# Minibinder variants against a sigma-70 region 4 family protein

The target is a sigma-70, region 4 family protein from Sphingomonadales.

Target sequence: MPAFAFYLISNDGEPSMRLVDVPDVDAAKTWAMDAIRHGSLHSIRFWDGVRVIEVKRPAMRQPRQKPSDAEERGKRMIAMKAKGMKLREIAAAFGISIGRVRDVMAREELRAREEATQTNRAALSGRANNVLRHLVIEPEADPAERDRLLPERVATLTRGKIMNLGNSGKVTLAEIEAWLWERGYCLSDDI

Starting binder: SGELVRLPLFGETLILDLDDPEEAARKLRRVEEKFGKDPELREKLKEFLEFADEFMRLYERQKQ

Folding the sequences together gives this model.
């Protein structure tokens, strides 16, 4: 296995070099991410056999997801029930039927349970999820396995490829990069 | 014995001795001669050679 030649750039812009003996590109990326996270480094570049790969801290933190209006309603209904309000009182407060209250609350409880299982897609905005819907991941695998593989498969894409998926912009790309970083991945880089 | 770097390129492995920069430069020129006439490889070869040259230059600076 070839050793990776790392070109290191410190936070003050000073370059240096290091040889890193790791088995593959994924291990090299992990080493670089750890060094950047725990050190005074801005970025690391290395040759993977095909291209120069650049690892750097994402420009923005992953933004907090904004709940939809329907999600907000469901959470309010659940909170009112937890405070001891009867379904009739909740229905009157929202101007809907008791049956509709039950349906909205049941949908929100299902959504919250799925979020508590820490699906990778739940941490992304609707816009970012829409961009990534163009990425086909093991269509015969069950949904949980596809979700588990999602960050790893997204990490095989370059920035250019993601910007060409759907109608993505720089904000959506930055969100995806931060989401990958929190999960121990970074994008393949086309420099 | 110097510092040896292994750089994979086009299915081969180039070994450069960082403490023998003249020989390393000769090896890089041979790689450019061997692959430089292939238009399909030209852009990747340029990217590789720029990286290798900068890496070698930085190593010499760090030794001092």
């Amino acid at each position: 296995m070839p050793a990776f030649a790392f070109y290191l750039i410190s936070n003050d812009g000073e370059p240096s070099m290091r040889l890193v003996d790791v088995p593959d590109v994924d291990a090299a990326k992990t080493w670089a991410m750890d060094a950047i996270r725990h050190g005074s480094l801005h970025s690391i570049r290395f040759w993977d056999g095909v291209r120069v790969i650049e690892v750097k801290r994402p420009a923005m933190r992953q933004p907090r997801q904004k709940p939809s209006d329907a999600e907000e309603r469901g959470k309010r209904m659940i909170a009112m029930k937890a405070k001891g309000m009867k379904l009739r009182e909740i229905a009157a407060a929202f101007g809907i039927s008791i049956g509709r209250v039950r349906d909205v609350m049941a949908r929100e409880e299902l959504r919250a349970r799925e979020e508590a299982t820490q699906t990778n897609r739940a941490a992304l905005s609707g816009r970012a999820n829409n961009v990534l819907r163009h990425l086909v991941i093991e269509p015969e695998a069950d949904p949980a396995e596809r979700d588990r593989l999602l960050p790893e498969r997204v990490a095989t894409l370059t920035r250019g490829k993601i910007m060409n998926l759907g109608n993505s912009g720089k904000v959506t790309l930055a969100e995806i990069e931060a989401w990958l970083w929190e999960r121990g991945y970074c994008l393949s880089d086309d420099i | 014995s110097g510092e040896l770097v292994r750089l994979p390129l086009f299915g081969e492995t180039l070994i450069l001795d960082l403490d023998d920069p003249e020989e390393a430069a000769r090896k890089l020129r041979r790689v450019e001669e061997k692959f430089g006439k292939d238009p399909e490889l030209r852009e990747k070869l340029k990217e590789f050679l720029e990286f290798a040259d900068e890496f070698m230059r930085l190593y010499e600076r760090q030794k001092q």

All structures and effects on binding described here come from computation, and none has been measured in the laboratory.

## The binder's first strand and second helix

The first mutant is F10I/Q62E. Binder F10, in a loop, only grazes target G49, while Q62, on the second helix, rests against target S16 and M17 and hydrogen bonds to the M17 backbone. Predicted binding is weaker, so the starting design remains the baseline. The mutant cannot be placed reliably on the target, leaving no contacts to tell us which substitution is responsible.

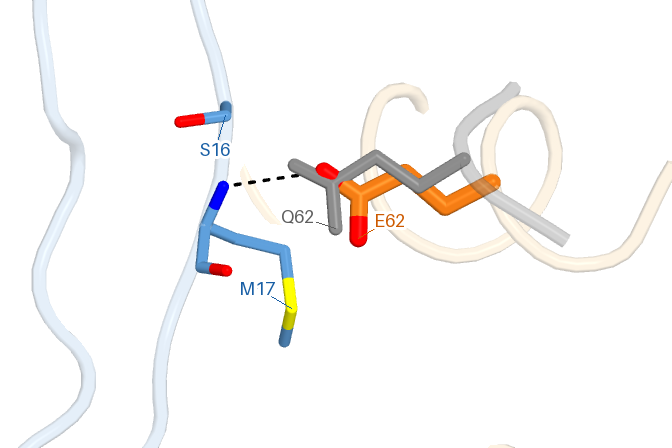
Q62E is shown beside target S16 and M17, with the old side chain in gray, the new one in orange and target residues in blue. Throughout, dashed lines are the polar contacts of just the one model drawn; the text counts only contacts that most of the models share.

In P8Y/E50K, the proline on the binder's first strand touches target W47 and G49 and makes a backbone hydrogen bond to W47, whereas binder E50 has no consistent partner. The pair scores below the baseline, and its binding geometry is uncertain. Proline may hold the backbone in a shape suited to that hydrogen bond, though the charge reversal on the helix could also matter.

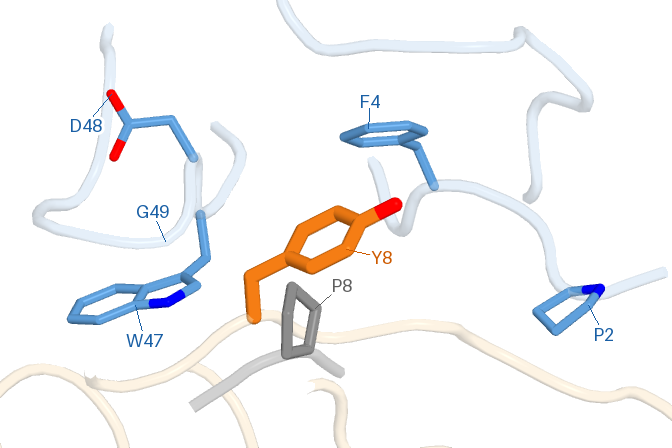
P8Y is shown with target P2, F4, W47, D48 and G49.

L58A shortens a leucine on the second helix that lies against target Y7, P15, S16 and M17. The predicted gain is large, and this mutant becomes the baseline. Alanine still reaches target Y7, S16 and M17, and binder F55 picks up target F6. Meanwhile, binder R6 loses target P2, and binder E54 loses its hydrogen bond to target Y7. The leucine was probably too bulky for this spot, and a methyl group may let the helix settle more comfortably onto the target's strands.

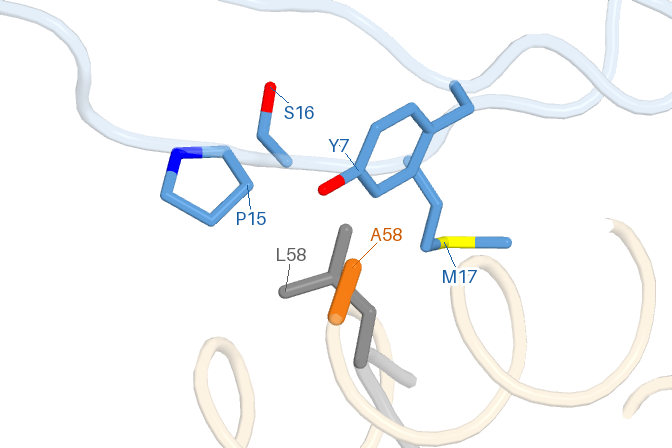
L58A is shown against target Y7, P15, S16 and M17.

R61K exchanges one positive side chain for another a turn farther along. In the starting design, the arginine forms a salt bridge with target E14 and a hydrogen bond to the backbone of target P15, but in the L58A baseline it only brushes them. Predicted binding is essentially unchanged, and R61 stays. Lysine just reaches target P15, which suggests that little rests on this position in the current arrangement.

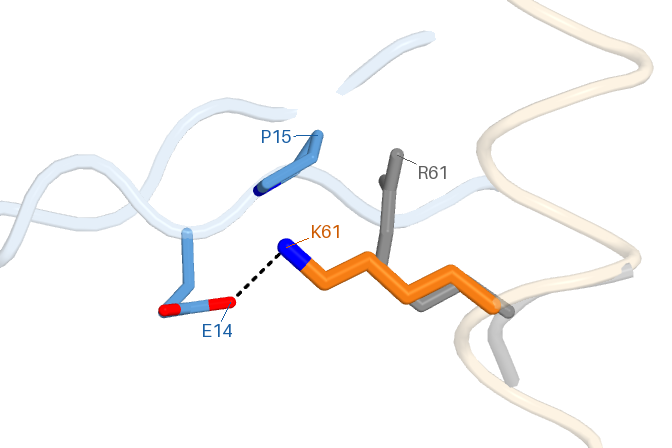
R61K is shown near target E14 and P15.

## Around target M17 and L19

V5A/F55D alters two hydrophobic binder residues. V5, on the strand, touches target L19, and F55, on the helix, covers target A5, F6, M17 and L19. Together the substitutions are predicted to weaken binding severely, and no dependable pose emerges. Burying a carboxylate against this nonpolar patch should be costly, so the aspartate is the natural suspect, but its effect cannot be separated from that of trimming the valine.

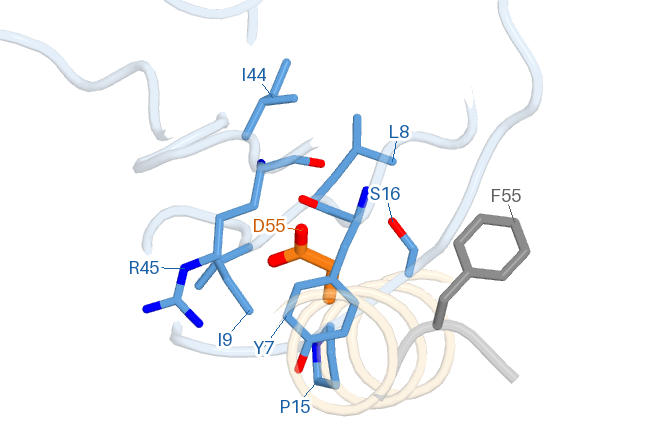
F55D is shown with the variant laid onto the earlier design's pose, among target Y7, L8, I9, P15, S16, I44 and R45.

P39E/Q62R changes a binder loop proline with no lasting target contact, along with the glutamine that meets target S16 and M17. The mutant scores level with the baseline and is not kept. Binder E39 finds no steady partner either, while R62 stays against target M17 without the S16 contact or the backbone hydrogen bond. Unless the two substitutions offset each other, that bond seems to contribute little.

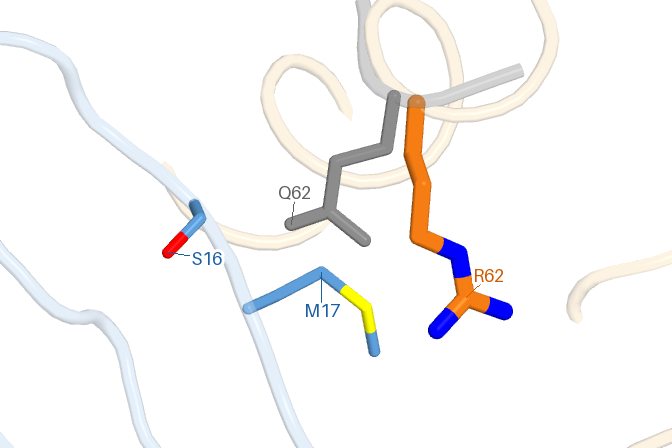
Q62R is shown beside target S16 and M17.

F55G, made alone, removes the binder side chain that covers target A5, F6, M17 and L19. The result is a large predicted loss. Glycine makes only glancing contact with target Y7 and M17, binder F51 loses target A5, and binder A58 loses target M17. New contacts from binder V5 to target A5 and from binder L18 to target M17 do not compensate. Glycine probably leaves a hole in the hydrophobic interface, and its flexibility may also destabilize the helix.

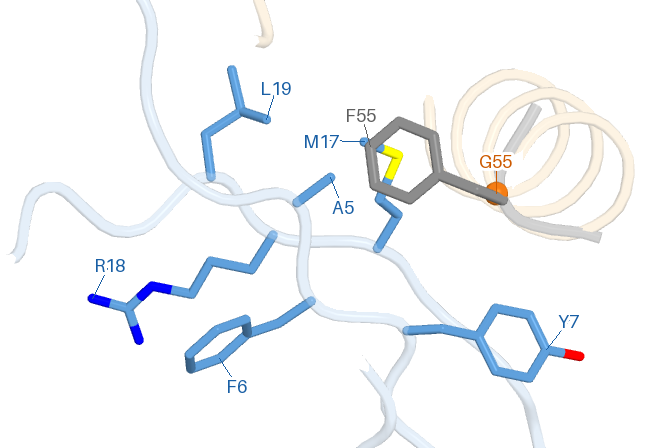
F55G is shown with target A5, F6, Y7, M17, R18 and L19.

Q62L puts a nonpolar side chain in place of the glutamine that touches target S16 and hydrogen bonds to target M17. Predicted binding holds steady, and the baseline keeps Q62. Leucine lies against both target residues although its side chain cannot form the bond, which is cleaner evidence that the bond is dispensable.

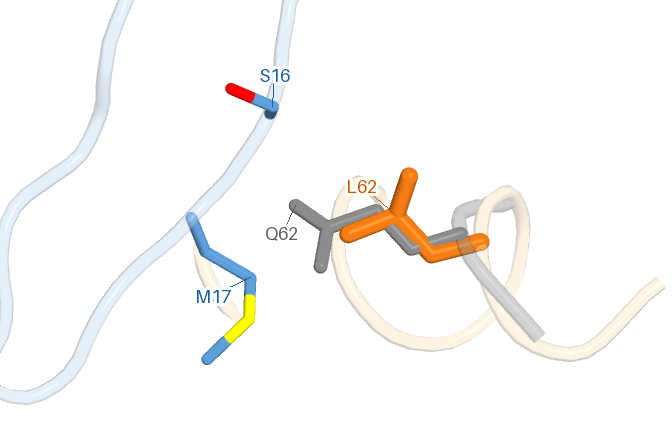
Q62L is shown next to target S16 and M17.

## The binder strand facing target A5

L7F enlarges a residue on the binder's first strand that scarcely reaches target A5. It is predicted to strengthen binding, and the baseline becomes L7F/L58A. The ring sits against both target A5 and W47, while binder F51 trades its contact with target A5 for one with Y7. Phenylalanine appears to fill space that leucine left open, with the target's tryptophan offering an aromatic partner.

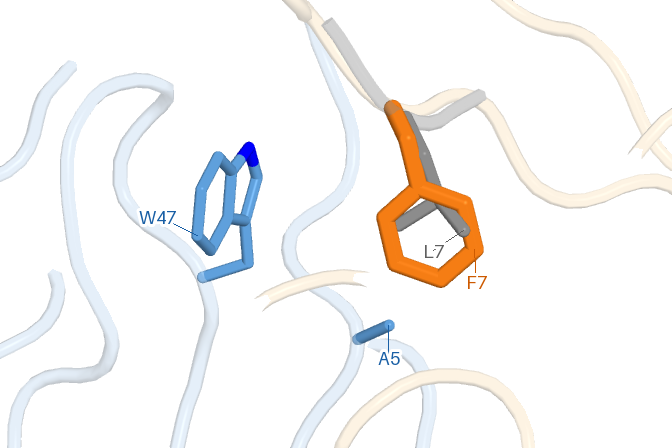
L7F is shown with target A5 and W47.

Two residues back along the same strand, V5M replaces the valine that leans on target L19. This mutant scores below the baseline. Methionine reaches target A3, F4 and A5 as well as L19, while binder E47 loses contact with target W47. The wider reach does not explain a loss. Possibly the strand prefers a β-branched residue, or ordering a flexible side chain costs more than its contacts return.

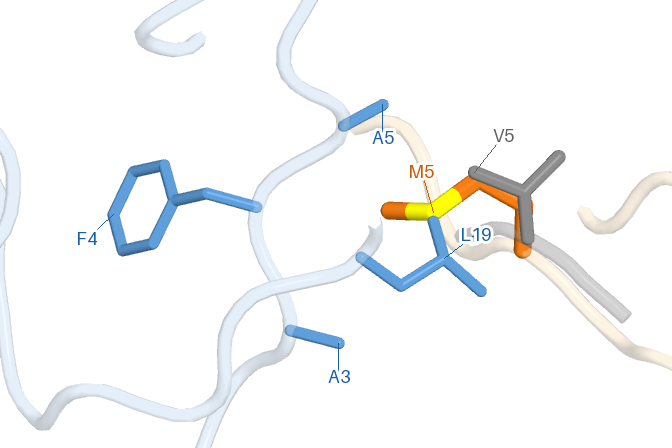
V5M is shown alongside target A3, F4, A5 and L19.

## The helix face across target Y7, M17 and W47

F51L/F55I makes two aromatic residues on the binder helix aliphatic. F51 contacts target Y7, R45, F46, W47 and V52, and F55 contacts target A5, F6, M17 and L19. Predicted binding is stronger, and both substitutions join the baseline. Binder L51 keeps the same partners, and I55 sits on target A5, Y7 and M17. Binder E47 gives up its contacts with target W47 and V52, including a hydrogen bond to the V52 backbone. Smaller hydrophobic side chains may fit this surface better, although neither substitution can take the credit alone.

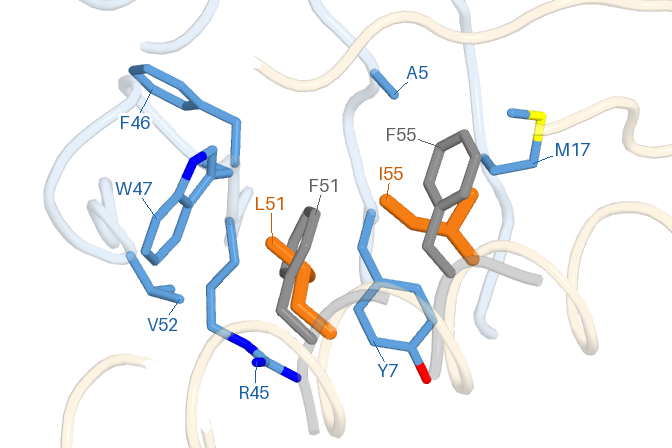
F51L/F55I is shown against target A5, Y7, M17, R45, F46, W47 and V52.

Y59L replaces another aromatic residue on the helix, one that rests on target M17. There is a predicted loss, so the tyrosine stays. Leucine also touches M17, and the contacts therefore offer no clear explanation. Methionine often interacts favorably with aromatic rings, which may be what the leucine lacks.

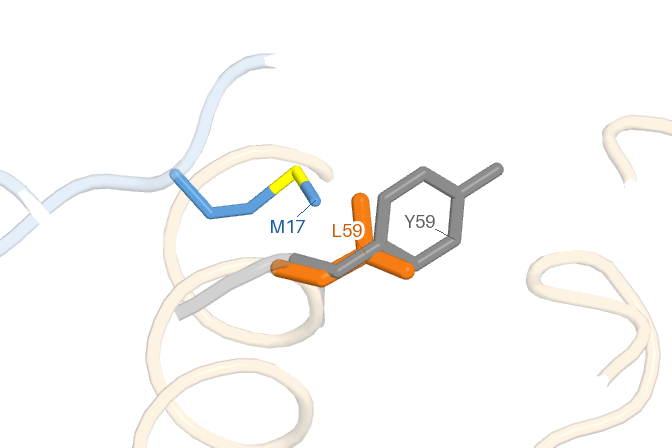
Y59L is shown beside target M17.

I55L moves the branch point of the binder side chain lying on target A5, Y7 and M17. It scores about the same as the baseline, which retains I55. Leucine meets the same target residues. Taken with the glycine mutant, this suggests that the position needs hydrophobic bulk but tolerates some variation in shape.

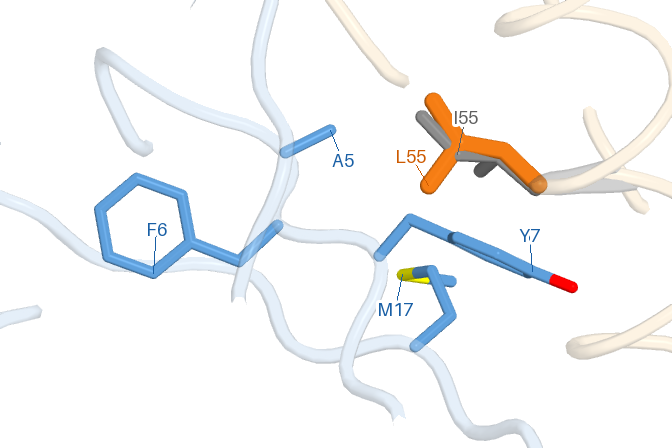
I55L is shown with target A5, F6, Y7 and M17.

## Target W47 and the adjoining loop

In L9R/K44V, the binder's strand leucine touches target W47, and its helix lysine lies against target V50, close to the like charge of target R51. Predicted binding is far weaker, and the mutant has no well-defined position on the target. Any relief of charge repulsion is apparently outweighed. Arginine may disrupt the hydrophobic cluster around the target's tryptophan, or valine may suit the helix poorly, and this pair cannot distinguish the two.

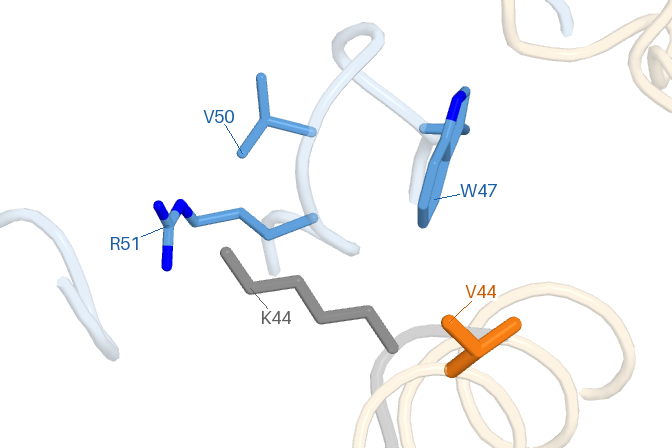
K44V is shown with the variant laid onto the earlier design's pose, near target W47, V50 and R51.

F48M/L51F replaces a binder phenylalanine that contacts target W47 and restores the ring at position 51, where leucine meets target Y7, R45, F46, W47 and V52. The combination is predicted to weaken binding and is not kept. Both new side chains retain those partners. Elsewhere, binder L4 and R6 gain backbone hydrogen bonds with target A3, and binder V5 reaches target A5, but binder F7 loses target A5 and binder A58 loses target S16. The larger ring may shift how the binder sits, which would agree with the F51L/F55I result, but losing the aromatic residue at position 48 could also be the cause.

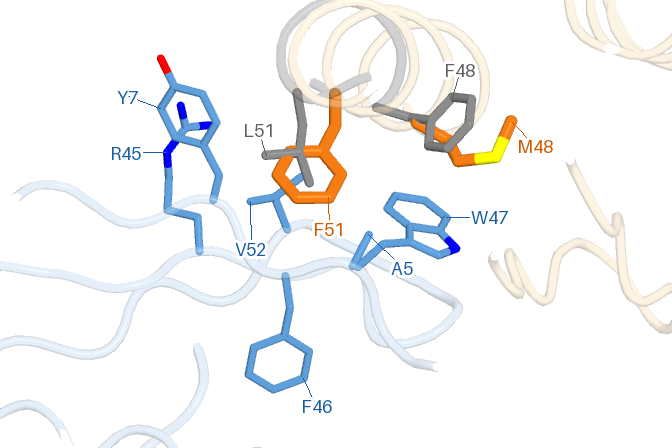
F48M/L51F is shown with target A5, Y7, R45, F46, W47 and V52.

## The interface as a whole

The best design is L7F/F51L/F55I/L58A. It scores far above the starting binder, and its interface is predicted with confidence.

Its sequence: SGELVRFPLFGETLILDLDDPEEAARKLRRVEEKFGKDPELREKLKEFLELADEIMRAYERQKQ

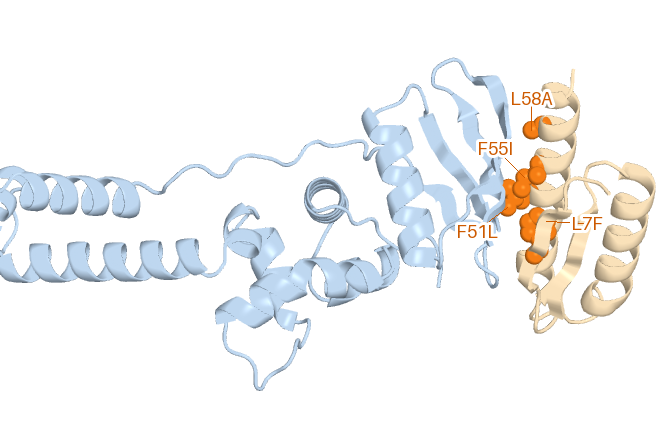
The whole final complex is shown with the target in pale blue, the binder in pale orange and the side chains that differ from the start as orange spheres.

The predictions favor a closely fitted hydrophobic face laid across target A5, Y7, M17 and W47. On the binder helix, that means a small alanine at 58 and medium aliphatic residues at 51 and 55, taken as a pair, with either isoleucine or leucine at 55. Aromatic residues are preferred to leucine at binder position 7, against target A5 and W47, and at 59, against target M17, while valine is preferred to methionine at 5. Binder P8, L9 and F48 complete the surroundings of target W47 and seem worth keeping, although each was changed only alongside another residue. Binder positions 61 and 62 are more permissive, accepting lysine and leucine respectively.

The predictions argue against emptying binder position 55 or crowding 58 and, less directly, against placing a charge at 55 or 9. Extra contacts and hydrogen bonds do not by themselves bring stronger predicted binding, which seems to depend more on matching each hydrophobic side chain to the space available.